The target was a transglycosylase from Bacillaceae: MNVTCNEGCQKEFKITEIKTDLVEKLPGNVERFYFACPNCAQVYTSYFLDDSMKEMQQEIRELKSKQNLKIKQKNRLMTLTRKLAAMNERHKKAYREATENHG

The starting binder was a nanobody, numbered sequentially along its chain: QVQLVESGGGLVQAGDSLRLSCAASGRIYDLYAIAWFRQAPGKEREFVAAIEWERSLTYYADSVRGRFTISKDNAKNTVNLRMNSLKSEDTAIYYCAAMLVGLDYDIDTEKLYDYWGQGTQVTVSS

Every structure and outcome here is a computed prediction, not a laboratory measurement.

## Round 1: Y32N/D108I

Y32N/D108I was predicted to impair binding severely. In the starting binder, Tyr32 in CDR1 had no steady target contact, and Asp108 in CDR3 rested against the target's Met1. The variant could not be placed on the target with confidence, so its contacts offered no explanation. The starting design remained the incumbent.

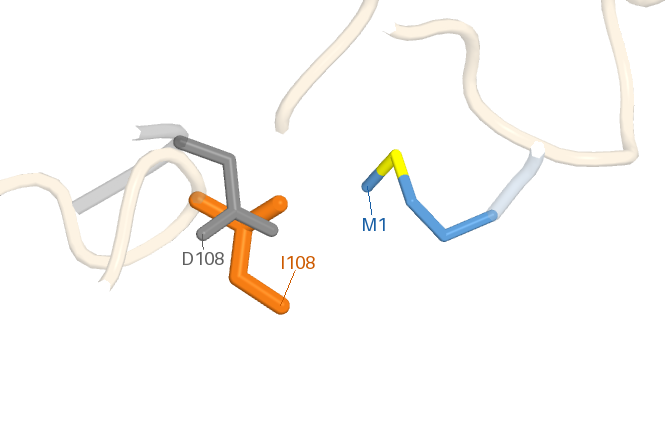
D108I is shown beside the target's Met1, with the old side chain gray, the new one orange and the target blue. Dashes in these pictures mark polar contacts in a single prediction; only those that persist from model to model count as bonds in the text.

## Round 2: Y32F/D108M/L112W

Y32F/D108M/L112W ranked lower than the incumbent. Besides changing the same two binder positions, it put a bulky ring in place of CDR3's Leu112, whose backbone had hydrogen-bonded to the target's Lys64. Again no reliable pose emerged. Tyr32 or Asp108 may have supported the binder's loop shape, but neither was tested alone.

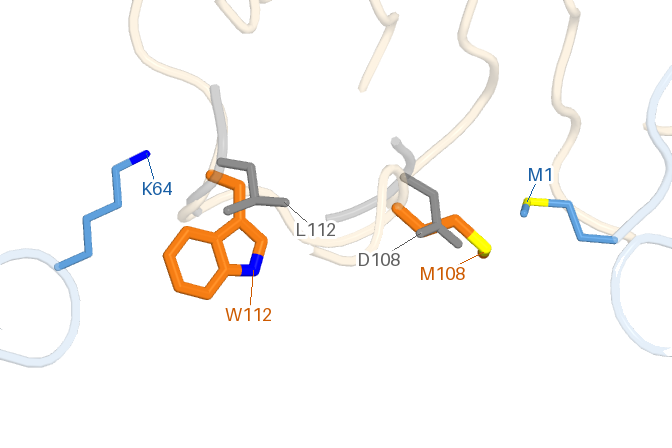
L112W and D108M are shown with the target's Met1 and Lys64.

## Round 3: R27T/D30Y/Y115I

The R27T/D30Y/Y115I variant was expected to be a weaker binder. All three original residues met the target's Arg82: Arg27 lay against it despite their like charges, Asp30 formed a salt bridge, and Tyr115 made a hydrogen bond. Afterwards, Tyr30 touched the target's Ala85, while Thr27 and Ile115 had no steady partners. Abandoning Arg82 with so little in return probably explained the decline.

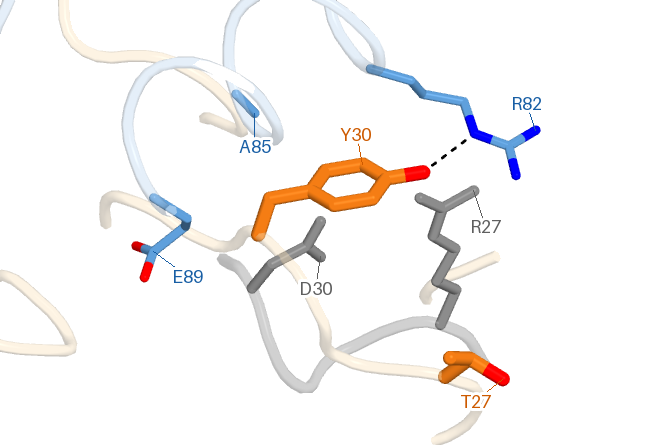
D30Y and R27T are shown with the target's Arg82, Ala85 and Glu89.

## Round 4: E54W/D114T

With E54W/D114T, the modelled interface deteriorated. Glu54 in CDR2 had formed salt bridges with the target's Lys92 and Arg96, and Asp114 in CDR3 with its Lys64. The neutral replacements offered only packing, Trp54 against the target's Thr45 and Lys92, and Thr114 against its Met78. The binder's Asp106 took over the bridge to Lys64, but this apparently could not offset the lost charge pairs.

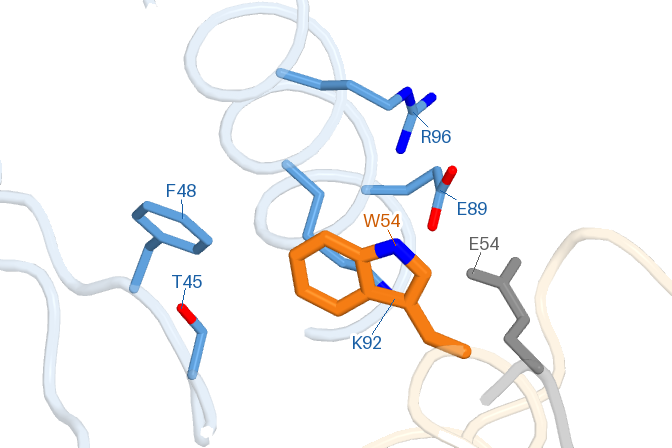
E54W is shown among the target's Thr45, Phe48, Glu89, Lys92 and Arg96.

## Round 5: L57V/D108Y

L57V/D108Y ranked far lower. Leu57 in CDR2 had nestled against the target's Val3 and Tyr44, which a shorter valine might struggle to reach. However, the variant had no dependable pose, like both earlier variants that replaced the binder's Asp108. That pattern cast suspicion on losing the aspartate, without isolating it.

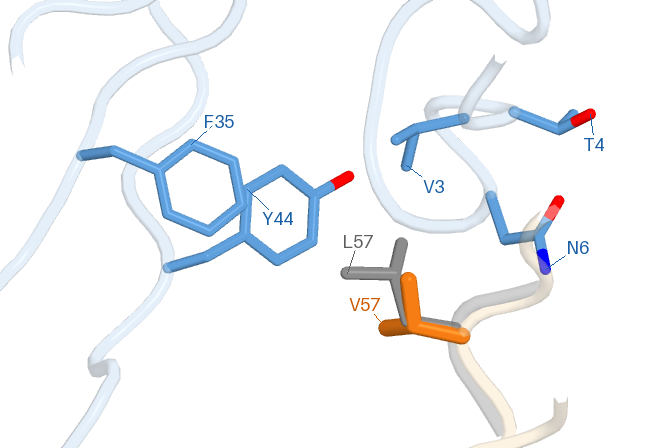
L57V is shown near the target's Val3, Phe35 and Tyr44, with the variant laid onto the earlier design's pose.

## Round 6: E52R/G102L

E52R/G102L was predicted to improve binding greatly, and the variant became the incumbent. Glu52 in CDR2 had lacked a steady partner, whereas the longer Arg52 lay against the target's Ser46 and hydrogen-bonded to its backbone. In CDR3, Gly102 had only grazed the target's Ser46 and Tyr47, while Leu102 reached its Gln57.

The pose also shifted. The binder's Arg27 left the target's Arg82 for a salt bridge with its Glu89, and the binder's Tyr29 settled against Arg82 as Asp30 lost its bridge there. This round alone could not apportion credit between the mutations.

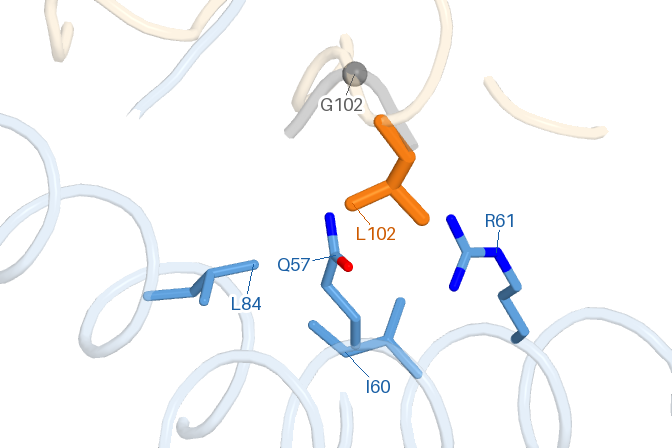
G102L is shown with the target's Gln57, Ile60, Arg61 and Leu84, with the old binder laid onto the new pose.

## Round 7: L103W/I107V/D114Q

The modelled interface deteriorated sharply with L103W/I107V/D114Q, all in CDR3. Trp103 pressed against the target's Tyr47, Gln57, Ile60 and Arg61, where leucine had made only glancing contact, and Val107 stayed on its Met1. Gln114 traded the salt bridge with the target's Lys64 for hydrogen bonds to its Met78 and Thr81. The pose moved, and the recently gained CDR1 contacts vanished, suggesting that local gains came at the expense of overall fit.

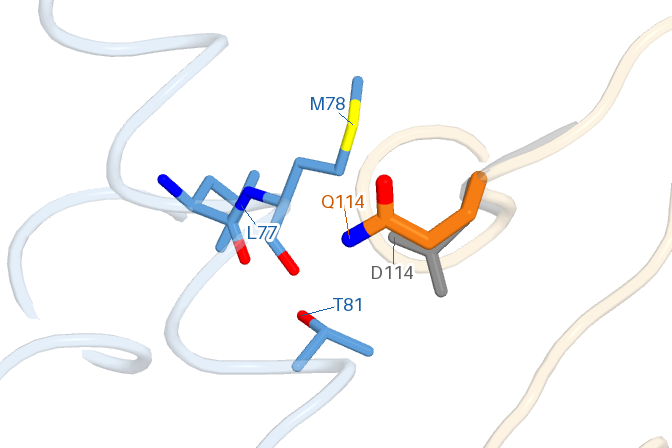
D114Q is shown with the target's Leu77, Met78 and Thr81, with the old binder laid onto the new pose.

## Round 8: D30H/L31T/D104W

D30H/L31T/D104W was expected to give a much weaker binder. His30 replaced a salt bridge to the target's Lys92 with a hydrogen bond, and the smaller Thr31 kept the target's Asn88 but lost its Tyr47. Asp104 had touched the target's Ile15, whereas Trp104 found no steady partner. Lost charge pairing, reduced packing and an unused aromatic ring could each have contributed.

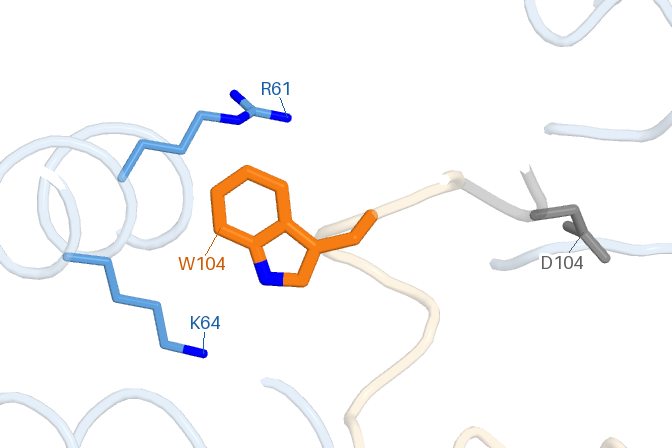
D104W is shown with the target's Arg61 and Lys64, with the old binder laid onto the new pose.

## Round 9: E54D/T58S

E54D/T58S ranked about level with the incumbent and was not adopted. Both CDR2 mutations preserved the existing chemistry. Asp54 still formed a salt bridge with the target's Lys92, and Ser58 kept both the backbone pairing with its Thr4 and the hydrogen bond to its Asn6. The extra carbon in each original side chain seemed dispensable.

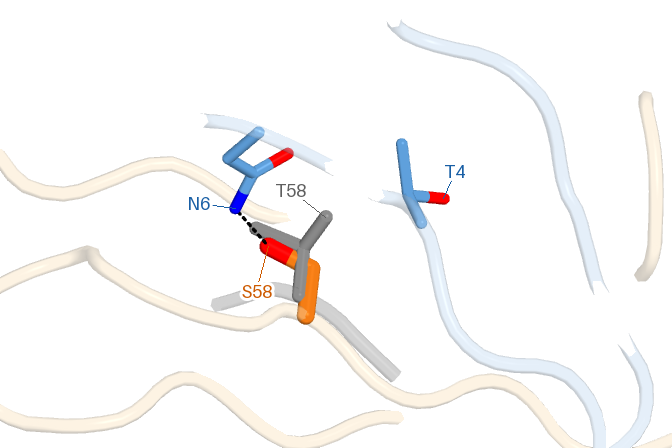
T58S is shown beside the target's Thr4 and Asn6.

## Round 10: L112F/Y115F

L112F/Y115F was predicted to impair binding substantially. The binder's Leu112 had touched the target's Lys64 and made a backbone hydrogen bond to it, and Phe112 did neither. Phe115 lay against the target's Met78 just as tyrosine had. The clearer local loss was at position 112, although removing the tyrosine hydroxyl might also have mattered.

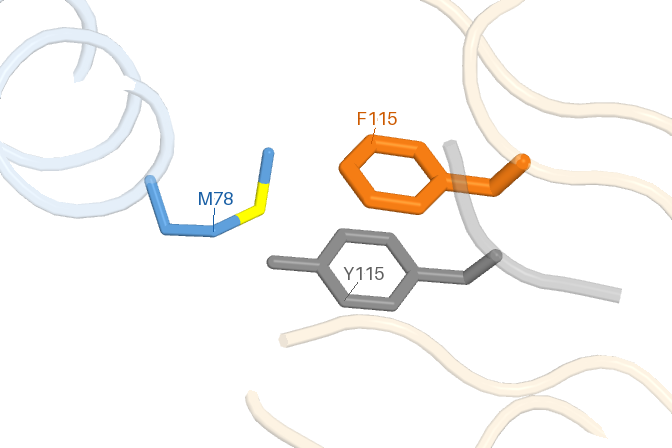
Y115F is shown beside the target's Met78.

## Round 11: E54D/T58S/L102G

E54D/T58S/L102G ranked higher and became the incumbent. Asp54 and Ser58 kept the polar contacts seen in round 9. The restored Gly102 gave up the target's Gln57 and merely brushed its Tyr47, while the binder's Arg27 returned to the target's Arg82.

Only position 102 distinguished this variant from that of round 9, so glycine was preferred in this background, perhaps because it gave the loop more room or flexibility. By inference, Arg52 had probably driven the gain in round 6.

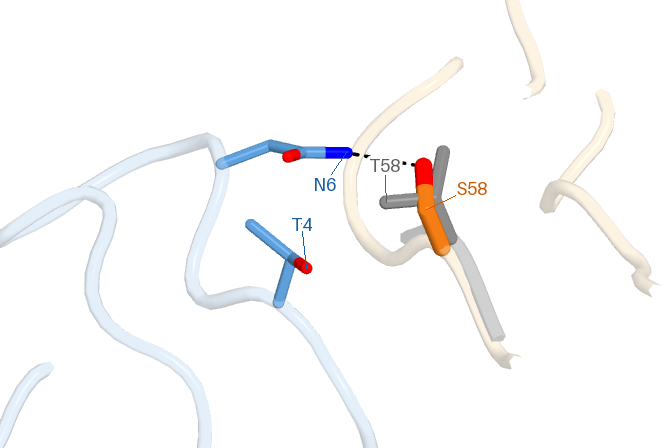
T58S is shown with the target's Thr4 and Asn6.

## Round 12: Y105N/L112D

The Y105N/L112D variant was expected to be a stronger binder, and both mutations were carried forward. Tyr105 had rested on the target's Ile18 and Thr20, whereas Asn105 hydrogen-bonded to its Lys64. Asp112 lost leucine's backbone bond to that lysine and scarcely touched it, although a nearby negative charge may have been favorable. CDR3 also gained contacts from Leu103 to the target's Leu49 and from Asp104 to its Gln57, suggesting a better-seated loop.

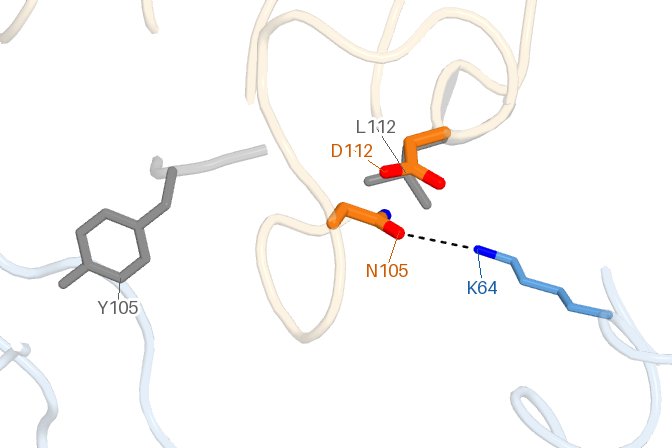
Y105N and L112D are shown with the target's Lys64, with the old binder laid onto the new pose.

## Round 13: L103I/Y115M

L103I/Y115M left predicted binding essentially unchanged, and the incumbent stayed. Ile103 retained leucine's contacts with the target's Tyr47, Leu49 and Gln57 and added its Leu84. Met115 kept the packing against the target's Met78 but lost the hydrogen bond to its Arg82. Either both hydrophobic replacements were tolerated or their effects cancelled.

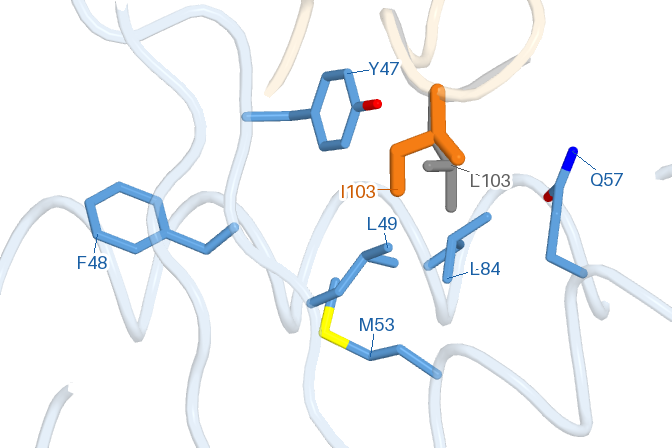
L103I is shown among target residues including Tyr47, Leu49, Gln57 and Leu84.

## Round 14: D54N/S58D

D54N/S58D ranked far below the incumbent. Asn54 removed the charge that had paired with the target's Lys92, while Asp58 added a charge where serine had bonded to its Thr4 and Asn6. Either could have unsettled CDR2, but the variant's placement was too uncertain to show how.

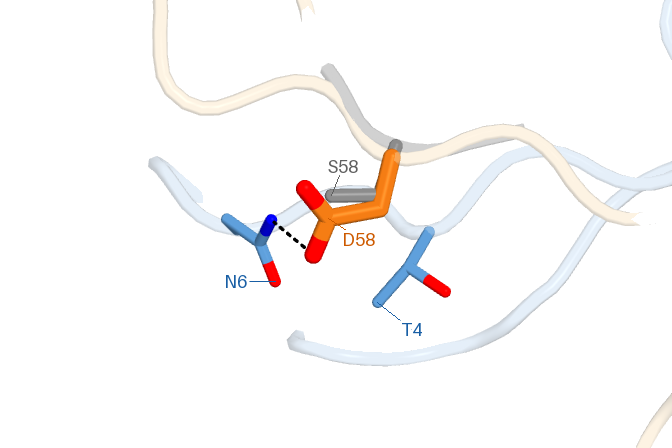
S58D is shown beside the target's Thr4 and Asn6.

## Round 15: D30S/D104G

Under D30S/D104G, the modelled interface deteriorated. Ser30 exchanged a salt bridge with the target's Arg82 for hydrogen bonds to its Glu89 and Lys92. Gly104 lost aspartate's contacts with the target's Gln57 and the salt bridge with its Arg61. The new hydrogen bonds apparently did not compensate for removing the acidic partners of these arginines.

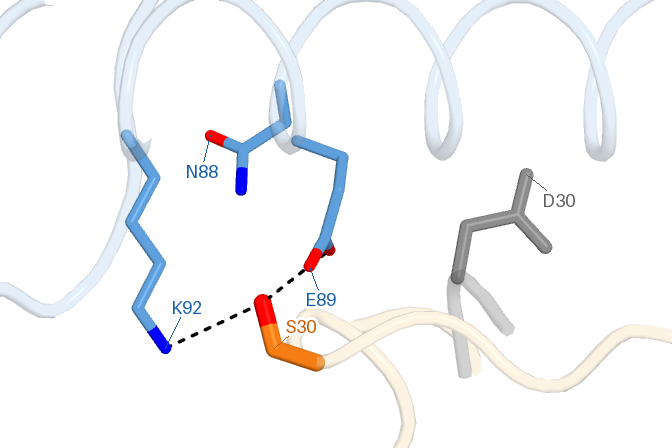
D30S is shown with the target's Asn88, Glu89 and Lys92, with the old binder laid onto the new pose.

## Round 16: Y59G/V101I

Y59G/V101I was predicted to impair binding markedly. Tyr59 in CDR2 had covered the target's Met1 and Val3, a surface that glycine hardly reached. Val101 in CDR3 had fitted against the target's Thr81, Leu84 and Ala85, while the larger Ile101 met Ala85 and Asn88 instead. The binder's Asp30 also lost its salt bridge. Both mutations plausibly disturbed the packing, and neither was kept.

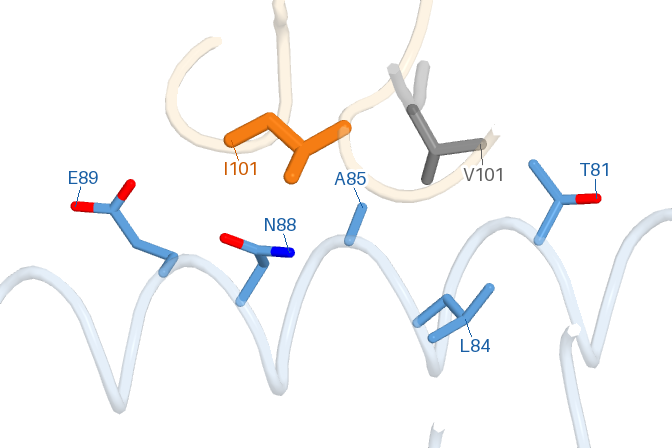
V101I is shown with the target's Thr81, Leu84, Ala85, Asn88 and Glu89.

## The resulting design

The best design came from round 12, carried E52R/E54D/T58S/Y105N/L112D, and ranked far above the start, with a confidently predicted interface: QVQLVESGGGLVQAGDSLRLSCAASGRIYDLYAIAWFRQAPGKEREFVAAIRWDRSLSYYADSVRGRFTISKDNAKNTVNLRMNSLKSEDTAIYYCAAMLVGLDNDIDTEKDYDYWGQGTQVTVSS

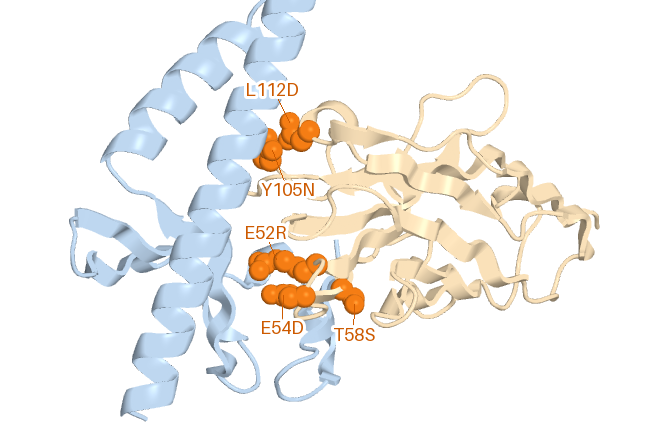
The final complex is shown with the target pale blue, the binder pale orange and the side chains that differ from the start as orange spheres.

Along the target's strands, the predictions favored backbone pairing from binder positions 56, 58 and 60 to the target's Asn6, Thr4 and Asn2, with Leu57 and Tyr59 supplying hydrophobic cover. Serine or threonine suited binder position 58. Arginine at 52, which reached the backbone of the target's Thr45 in the final model, was the likeliest source of the largest gain.

Along the helices, they favored acidic side chains at binder positions 30, 54 and 104, facing the target's Arg82, Lys92 and Arg61. Aliphatic residues at 100, 101 and 103 provided packing, with glycine preferred to leucine at 102, and tyrosine or methionine at 115 covered the target's Met78. Near its Lys64, the binder's Asn105 and Asp112 were favored as a pair.

The predictions argued against removing those acidic partners, replacing the binder's Asp108, trimming its Leu57 or Tyr59, or introducing large aromatics at 54, 103, 104 or 112. Those mutations were all tested alongside others, so each warning is an inference rather than a rule for a single residue.